Interviewer: The target is a TH1 domain-containing protein from a eukaryote, possibly just one domain of it, and the binder is a nanobody. Every structure and every binding effect discussed here is a computer prediction, not a laboratory measurement.

Target sequence: MPIEENSENDAQNDESTDQVNATSKGDHINVLSHPSLMKIMNKQGDQLVLFADKVLKFTGSGKIKCRILLITDFAVYIVDPDTGSLKRRIALAALDKICVSELNDNFFAVVIPTEYDLLMASTRKNEILYAIKTASDYELEVVSSNRFEYNAASDLVKEIEFEEVEGGIKTRILRK

Starting nanobody sequence: EVQLVESGGGLVQAGGSLRLSCVASGIFFSLLRLAWYRQPPGNERDWVATIKRARTEYADSVKGRFTVSRDNAKNTLYLQMNSLEPEDTATYYCWDKDGDIWGQGTLVTVSS

Co-folded model of the target and the binder:
Amino acid sequence: MPIEENSENDAQNDESTDQVNATSKGDHINVLSHPSLMKIMNKQGDQLVLFADKVLKFTGSGKIKCRILLITDFAVYIVDPDTGSLKRRIALAALDKICVSELNDNFFAVVIPTEYDLLMASTRKNEILYAIKTASDYELEVVSSNRFEYNAASDLVKEIEFEEVEGGIKTRILRK
Amino acid sequence: EVQLVESGGGLVQAGGSLRLSCVASGIFFSLLRLAWYRQPPGNERDWVATIKRARTEYADSVKGRFTVSRDNAKNTLYLQMNSLEPEDTATYYCWDKDGDIWGQGTLVTVSS
Repeated sequence: MPIEENSENDAQNDESTDQVNATSKGDHINVLSHPSLMKIMNKQGDQLVLFADKVLKFTGSGKIKCRILLITDFAVYIVDPDTGSLKRRIALAALDKICVSELNDNFFAVVIPTEYDLLMASTRKNEILYAIKTASDYELEVVSSNRFEYNAASDLVKEIEFEEVEGGIKTRILRK
Repeated sequence: EVQLVESGGGLVQAGGSLRLSCVASGIFFSLLRLAWYRQPPGNERDWVATIKRARTEYADSVKGRFTVSRDNAKNTLYLQMNSLEPEDTATYYCWDKDGDIWGQGTLVTVSS
């Protein structure tokens, strides 16, 4: 019989070594095709990808950066999409709450009391919120307000304000 | 985008058993915070049981008689109902708490 039994070397045992299974509906960038992301998750032992896509991140210095937001069964990761370098890993257990406006904008903030907060924007905002809430072991609070503060960096508090205007939503970010 | 579809309801004699199923589509099933509720005719929806990962909780009225479980390979939540009583007659719903998503319900009628 010329057909080899395709038992991929006992490398099938590698499927039991906590390799990340990165296929999911929330994976909009095909994490398996990104060696840097696979390395990050394998190092931590994460097994599931609940969300992965590019988002806008608003830095403490006032810049807007494109980042990969990766949500797993254990953590939220911020990754540079051009270099693949890990910018931040936040354990799901470290999240305090998520802040959003009362309007239909794309902004959300993730509050991390032990470090500093993340202000981001995405057209997939509702999917992201659901992924974070589902992944968290406890019921993560989502707070709605058209004005909320966040710690944009150590010793840097900012406030974001949302106002419904003709033609859309006006957003202002102010240093406090 | 999570959808929940219940099945397994029907008519059963008091003292009998039924197993309800709730098939979920969408996001990773094993992480969902899921619950069973029931609505007796003409009454409000009552909590029955909750499952999150390996943790389960039950309403006092069903402890020892009902068991909630899940099969992650089939994306299915189960409610095994034993020693059924006429008071268990209700429409049974599954619920994804984090998404606030309900199934359409399945009717259980327990005759004496």

Interviewer: The first variant is R53F, counting residues sequentially along the chain. It puts a large, uncharged aromatic ring in place of a positively charged arginine in CDR2. How does it fare?

Designer: R53F ranks far lower than the starting design, which therefore remains the best design so far. In that design, the binder's Arg53 forms a salt bridge with Asp137, in a loop of the target. With phenylalanine there, the model can't place the side chain reliably, so no new contact can be credited to it. A likely reason for the drop is that phenylalanine has no charge to offer the aspartate.

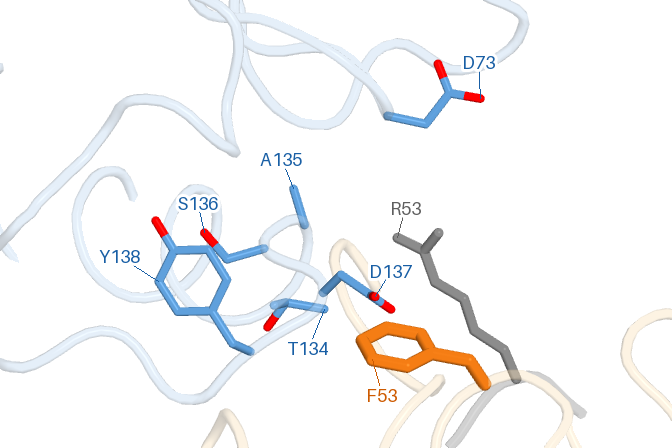
Close-up of R53F laid onto the earlier design's pose, with the old side chain in gray, the new one in orange and target residues Asp73, Thr134, Ala135, Ser136, Asp137 and Tyr138 in blue. Here and below, any dashes link polar atoms that lie close in one sampled model; some don't hold up in repeat predictions, and the text doesn't count them.

Interviewer: Next, from the same starting design, comes D98E in CDR3. The acid stays an acid but gains one carbon of length. Does so small a replacement matter?

Designer: It does: D98E is superior by the score and becomes the best design so far. Asp98 packs against the target's Tyr130 and Lys133, and its backbone hydrogen-bonds to Lys133. Glu98 keeps the packing on both residues but trades that hydrogen bond for a salt bridge with Lys133. The longer acid probably suits this lysine better. The whole pose also shifts, however. The binder's Phe28 gains contact with Tyr130, Leu31 with Asp73 and Lys52 with Asp137. Meanwhile Val2 and Asp96 stop packing on Tyr130, and Arg33 loses a hydrogen bond to the backbone of Ser136. The new salt bridge may therefore be only part of the gain.

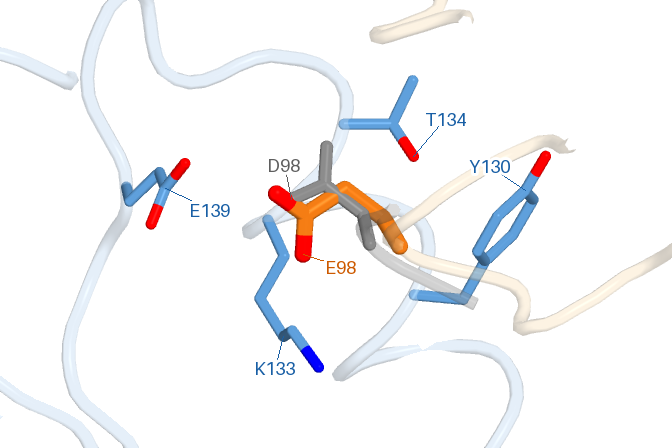
Close-up of D98E, showing target residues Tyr130, Lys133, Thr134 and Glu139.

Interviewer: With D98E in place, the next variant is R53Y. Tyrosine is aromatic like phenylalanine, but it carries a hydroxyl group. Is that enough at position 53?

Designer: No, R53Y underperforms badly in silico, and the design with D98E stays in front. The replacement again removes the arginine that pairs with the target's Asp137, and again the model gives no trustworthy position for the new side chain. Tyrosine can form hydrogen bonds, but it's normally neutral, so the missing positive charge remains the simplest explanation.

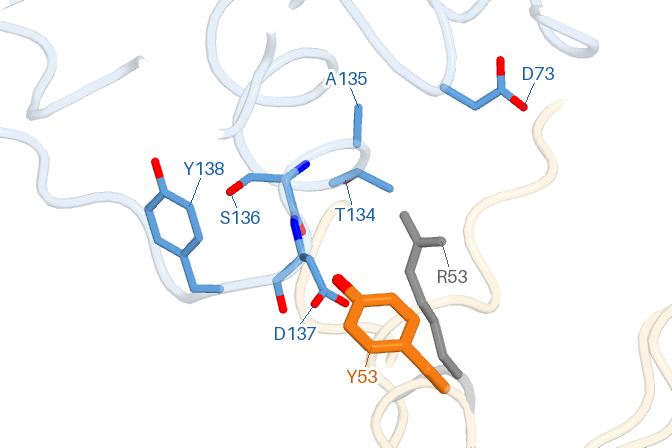
Close-up of R53Y laid onto the earlier design's pose, showing target residues Asp73, Thr134, Ala135, Ser136, Asp137 and Tyr138.

Interviewer: The next replacement on that same design is K97I, in CDR3. It exchanges a long, charged lysine for a branched, greasy isoleucine. Where does that land?

Designer: Computed binding goes down, so K97I is not carried forward. Lys97 forms a salt bridge with Glu139 of the target, whereas Ile97 makes no lasting contact with the target at all. Phe28, over in CDR1, also loses its packing on Thr134. The main cost is probably the lost charge pairing, since isoleucine has nothing comparable to offer a glutamate.

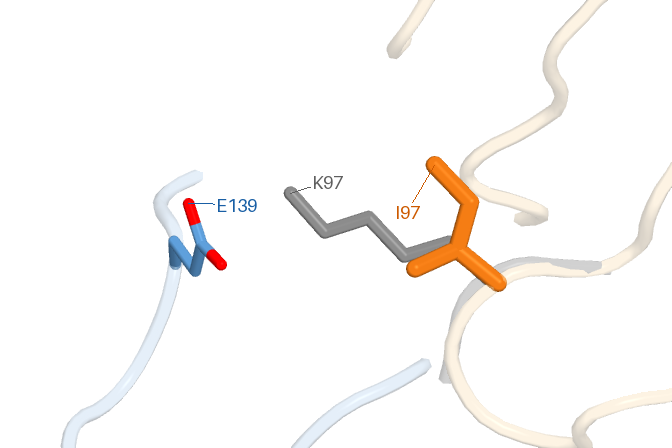
Close-up of K97I, showing target residue Glu139.

Interviewer: Now to CDR1, still on the design with D98E. F28L swaps an aromatic side chain for a smaller one that is also hydrophobic. What is the prediction?

Designer: F28L ranks higher and joins D98E in the best design so far. Phe28 packs on the target's Leu50, Tyr130 and Thr134. Leu28 keeps Leu50, gives up the other two and touches Ser24 instead. Staying hydrophobic fits the contact with Leu50, but the list of contacts gets no longer, so it doesn't really explain the improvement.

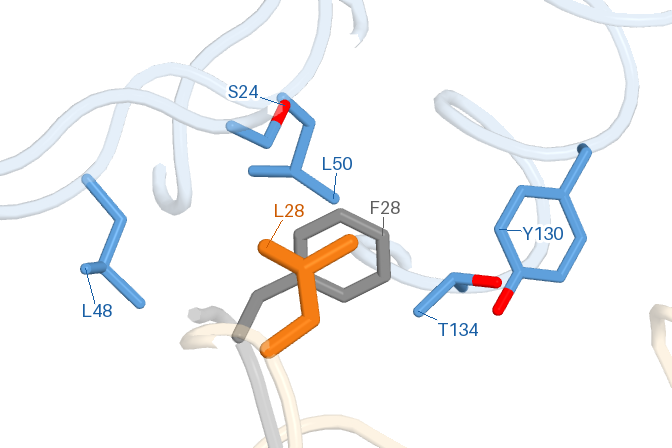
Close-up of F28L, showing target residues Ser24, Leu48, Leu50, Tyr130 and Thr134.

Interviewer: R53Y comes up again, this time on the design that carries both D98E and F28L. Does the new background change the answer?

Designer: It doesn't. R53Y is again expected to reduce affinity by a large margin, and the best design so far is unchanged. Arg53 still has its salt bridge with the target's Asp137 in this background, and Tyr53 still can't be positioned with confidence. The penalty therefore isn't peculiar to the earlier design, which fits the idea that this spot calls for a positive charge.

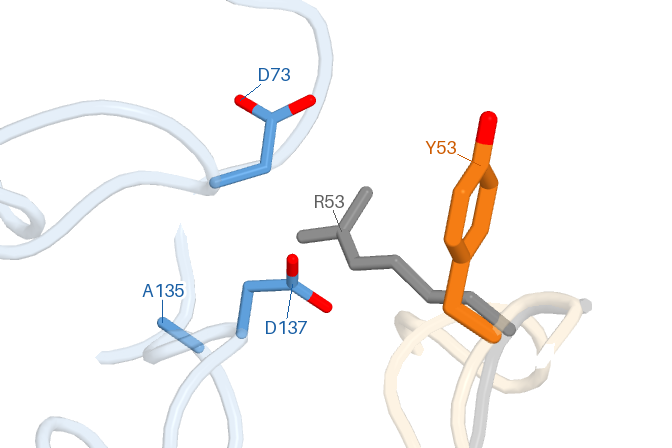
Close-up of R53Y laid onto the earlier design's pose, showing target residues Asp73, Ala135 and Asp137.

Interviewer: Right beside it in CDR2 is Lys52. The variant K52G removes the side chain altogether. How much is lost?

Designer: A great deal: K52G falls far behind the best design so far. The side chain of Lys52 hydrogen-bonds to the backbone of the target's Thr134 and Ser136 and packs on Asp137. Glycine has no side chain with which to do any of this. Arg33 partly compensates, with new hydrogen bonds to the backbone of Lys133, Ser136 and Asp137, but it gives up its packing on Glu139. Leu31 also loses Asp73, and Arg55 loses a hydrogen bond to the backbone of Asp137. Apparently the rearrangement doesn't make up for the missing lysine.

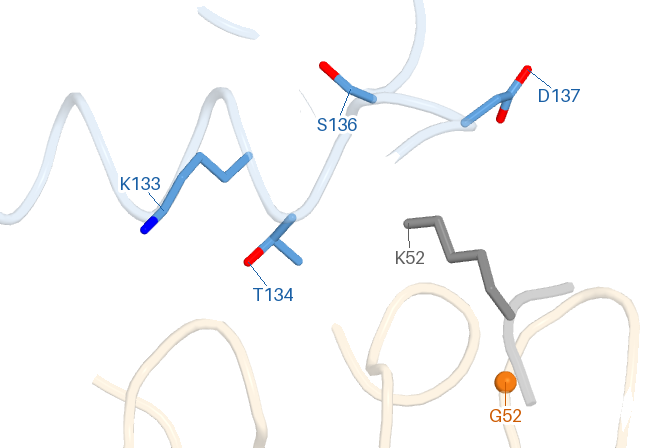
Close-up of K52G, showing target residues Lys133, Thr134, Ser136 and Asp137.

Interviewer: Back to position 53 on the same design, now with R53I. This side chain is aliphatic rather than aromatic. Does shape make the difference?

Designer: Apparently not, because R53I is far inferior by the score and is dropped. As with phenylalanine and tyrosine, the salt bridge to the target's Asp137 goes, and the model has no confident placement for the newcomer. The three replacements differ in shape and polarity, but all of them lack arginine's positive charge.

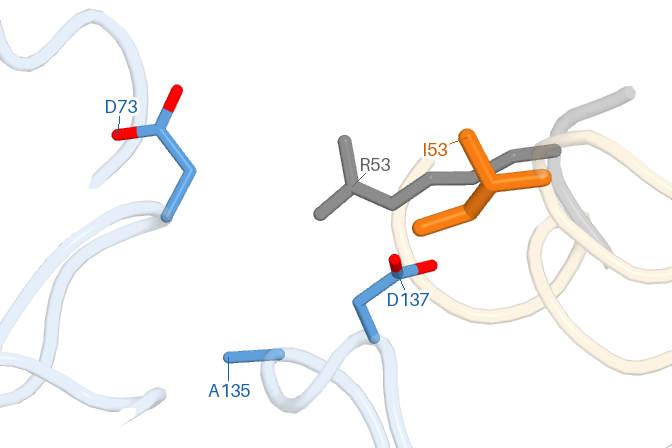
Close-up of R53I laid onto the earlier design's pose, showing target residues Asp73, Ala135 and Asp137.

Interviewer: In CDR3, G99D gives a bare glycine a charged side chain that can form hydrogen bonds. What does the model make of it?

Designer: It places G99D far below the best design so far, even though the new residue finds a partner. Gly99 has only slight contact with the target's Tyr130, while Asp99 packs on that tyrosine and hydrogen-bonds to it. But Asp96 loses its own hydrogen bond to Tyr130, so one bond seems to replace another. Glu98 also stops packing on Lys133, and Arg55 loses its salt bridge with Asp137. The one gain elsewhere is a hydrogen bond from Arg53 to the backbone of Asp73.

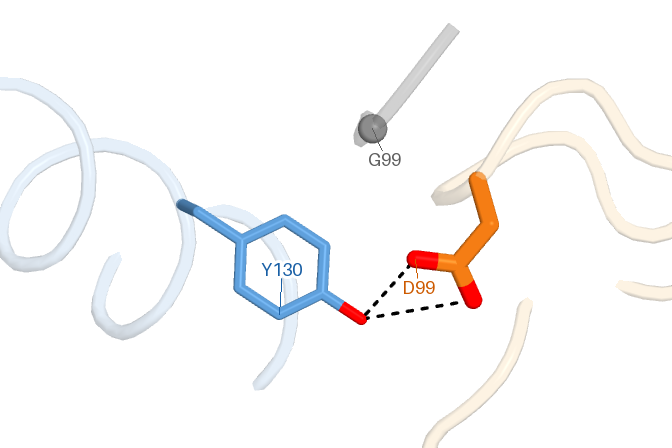
Close-up of G99D, showing target residue Tyr130.

Interviewer: R33K, in CDR1, is a gentler replacement on the same design, since the positive charge is kept. Is charge alone sufficient here?

Designer: Not by this prediction: R33K ranks lower, though the drop isn't among the severe ones. Arg33 hydrogen-bonds to the backbone of the target's Tyr138 and packs on Glu139. Lys33 reaches the backbone of Lys133 and Ser136 instead. Its neighbours suffer too, as Lys52 loses its hydrogen bonds to the backbone of Thr134 and Ser136, and Arg55 loses its salt bridge with Asp137. Lysine has the charge but not arginine's larger hydrogen-bonding group, which may be why it can't stand in.

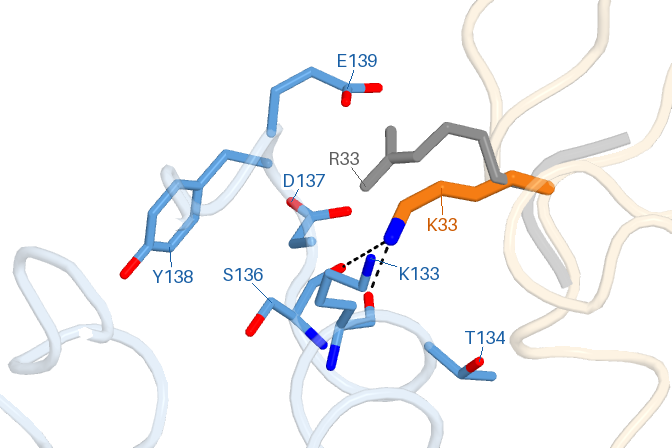
Close-up of R33K, showing target residues Lys133, Thr134, Ser136, Asp137, Tyr138 and Glu139.

Interviewer: Next door in CDR1, L32P replaces a flexible leucine with a rigid proline. Does the loop tolerate it?

Designer: It seems not to, as L32P is expected to reduce affinity severely. Leu32 has only minor contact with the target's Tyr130 and Thr134, so little direct binding is at stake. Pro32, however, comes back without a reliable pose. Proline restricts the backbone, so a disturbed loop is a plausible cause, though the contacts can't confirm it.

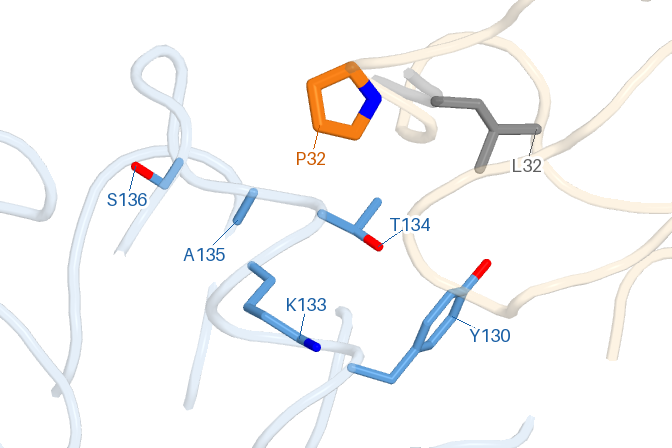
Close-up of L32P laid onto the earlier design's pose, showing target residues Tyr130, Lys133, Thr134, Ala135 and Ser136.

Interviewer: Position 28 now holds leucine. L28I keeps the same atoms but moves the branch point. Does the best design so far notice?

Designer: Yes, computed binding goes down, and leucine stays. Leu28 packs on the target's Ser24 and Leu50. Ile28 holds on to Leu50 but exchanges Ser24 for Tyr130. Farther away, Arg55 loses both its salt bridge with Asp137 and its hydrogen bond to that residue's backbone. Both side chains are equally greasy, so shape probably matters here as well as hydrophobicity.

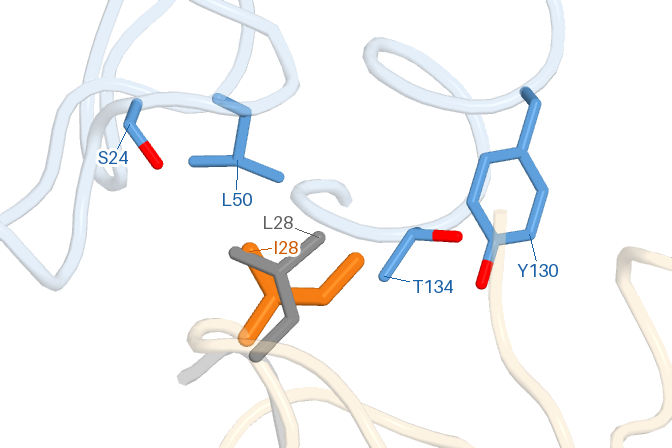
Close-up of L28I, showing target residues Ser24, Leu50, Tyr130 and Thr134.

Interviewer: D96Q, in CDR3, replaces an acid with a neutral side chain that can still form hydrogen bonds. How does it compare?

Designer: It compares very poorly, and D96Q is rejected by a wide margin in the ranking. Asp96 hydrogen-bonds to the target's Tyr130, but Gln96 can't be placed with any confidence. Glutamine is polar yet uncharged and slightly longer, so the ability to hydrogen-bond is probably not enough by itself.

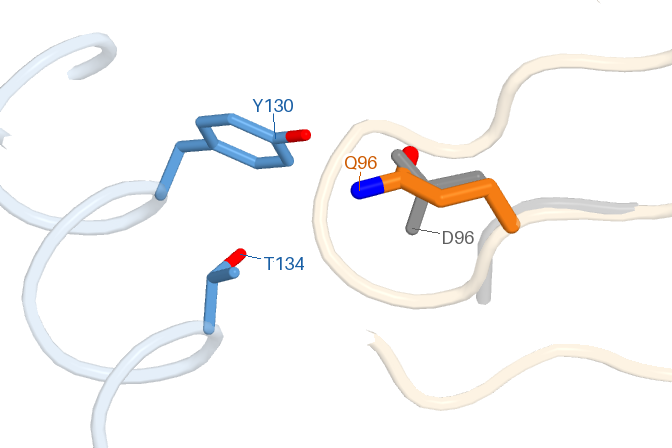
Close-up of D96Q laid onto the earlier design's pose, showing target residues Tyr130 and Thr134.

Interviewer: S30R, in CDR1, goes the other way, from a small polar serine to a long, charged arginine. What does that do on the same design?

Designer: S30R outperforms the best design so far in silico and takes its place, alongside D98E and F28L. Ser30 only grazes the target's Leu48. Arg30 packs on Leu48, hydrogen-bonds to Gln47 and forms a salt bridge with Asp73, while the binder's Ile27 also comes to rest on Leu48. The likely benefit is a positive charge meeting an aspartate that serine couldn't pair with.

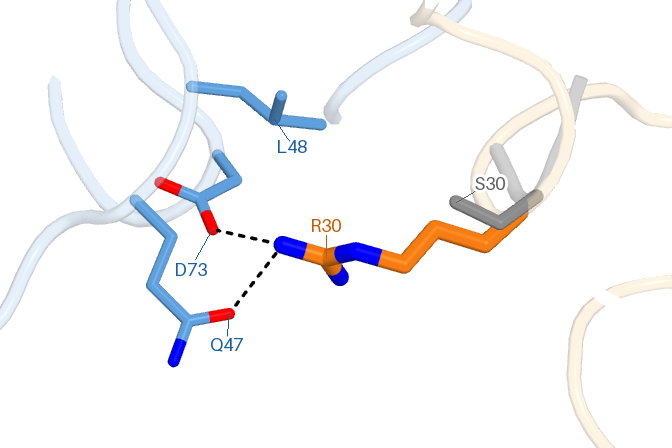
Close-up of S30R, showing target residues Gln47, Leu48 and Asp73.

Interviewer: With those three replacements in place, D96A trims the same CDR3 aspartate down to a methyl group. What follows?

Designer: A steep fall: D96A is far inferior by the score. The hydrogen bond from Asp96 to the target's Tyr130 can't survive, because alanine's side chain is unable to make one. The model also has no dependable pose for Ala96.

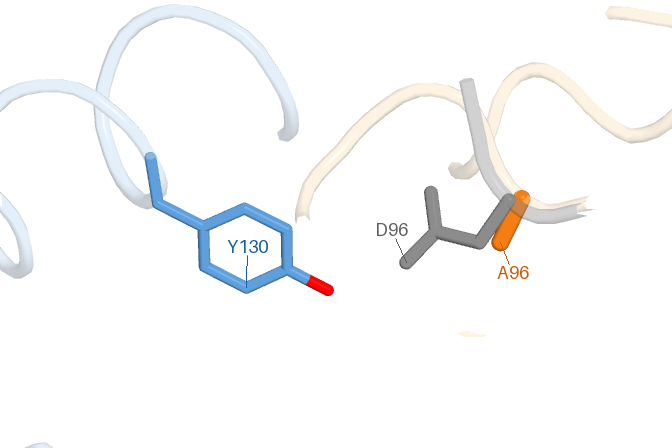
Close-up of D96A laid onto the earlier design's pose, showing target residue Tyr130.

Interviewer: G99A, on the same design, adds just one methyl group to the glycine. Is that small enough to pass?

Designer: It isn't, since G99A also ranks far lower. Ala99 actually packs on the target's Tyr130, which Gly99 scarcely touches. The only listed loss is Arg30's packing on Leu48. That seems too little to account for so large a drop, so the contacts leave it largely unexplained.

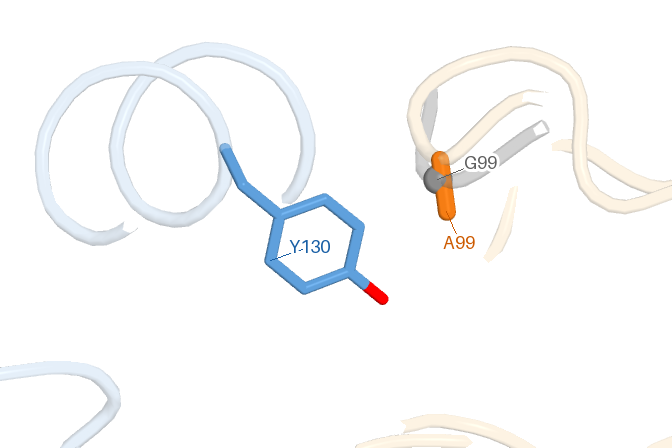
Close-up of G99A, showing target residue Tyr130.

Interviewer: One more replacement at position 96, again on the best design so far: D96Y, which brings in a bulky aromatic that has a hydroxyl group. What is its fate?

Designer: D96Y is predicted to weaken binding greatly, so Asp96 stays. Its hydrogen bond to the target's Tyr130 is lost, and Tyr96 has no confident position. Glutamine, alanine and tyrosine differ widely in size and polarity, but none of them has aspartate's negative charge.

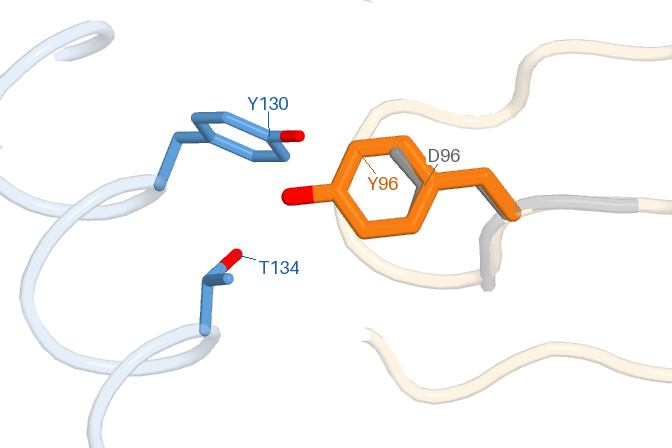
Close-up of D96Y laid onto the earlier design's pose, showing target residues Tyr130 and Thr134.

Interviewer: Which design finishes on top, then?

Designer: The one carrying D98E, F28L and S30R. It ranks far higher than the starting design, and its predicted interface is a confident one.

Final nanobody sequence: EVQLVESGGGLVQAGGSLRLSCVASGILFRLLRLAWYRQPPGNERDWVATIKRARTEYADSVKGRFTVSRDNAKNTLYLQMNSLEPEDTATYYCWDKEGDIWGQGTLVTVSS

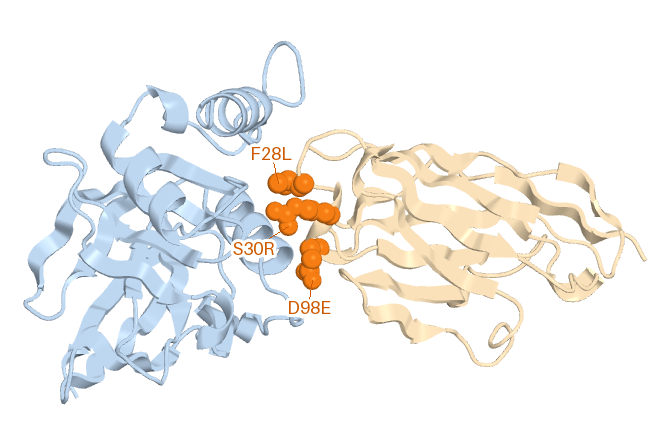
The whole final complex, with the target in pale blue, the binder in pale orange and the side chains that differ from the start as orange spheres.

Interviewer: What does this target want from a binder?

Designer: The predictions favor charges matched to the target's own. In CDR2, keep Arg53 opposite Asp137: phenylalanine, tyrosine and isoleucine all fail badly there. Keep Lys52 too, for its hydrogen bonds to the backbone of Thr134 and Ser136. In CDR1, arginine at position 30 can pair with Asp73, and Arg33 does better than lysine beside Tyr138 and Glu139.

In CDR3, Asp96 belongs against Tyr130, and none of its three neutral replacements is tolerated. Lys97 suits Glu139, at least better than isoleucine does. Glutamate at position 98 is favored over aspartate and pairs with Lys133, though it also sits near the like-charged Glu139, and the pose shift blurs how much that pairing contributes.

The greasy patch is smaller. Position 28 favors leucine over both phenylalanine and isoleucine, close to Ser24 and Leu50, while Ile27 and Leu31 cover Leu48 nearby. Two positions matter despite touching little: glycine is preferred at 99, where even alanine is costly, and proline should be avoided at 32.

In short, the predictions favor keeping the charged pairs, filling the hydrophobic patch with the right shape and leaving the tight spots alone. A new contact is no guarantee of a better rank, as both replacements at Gly99 show.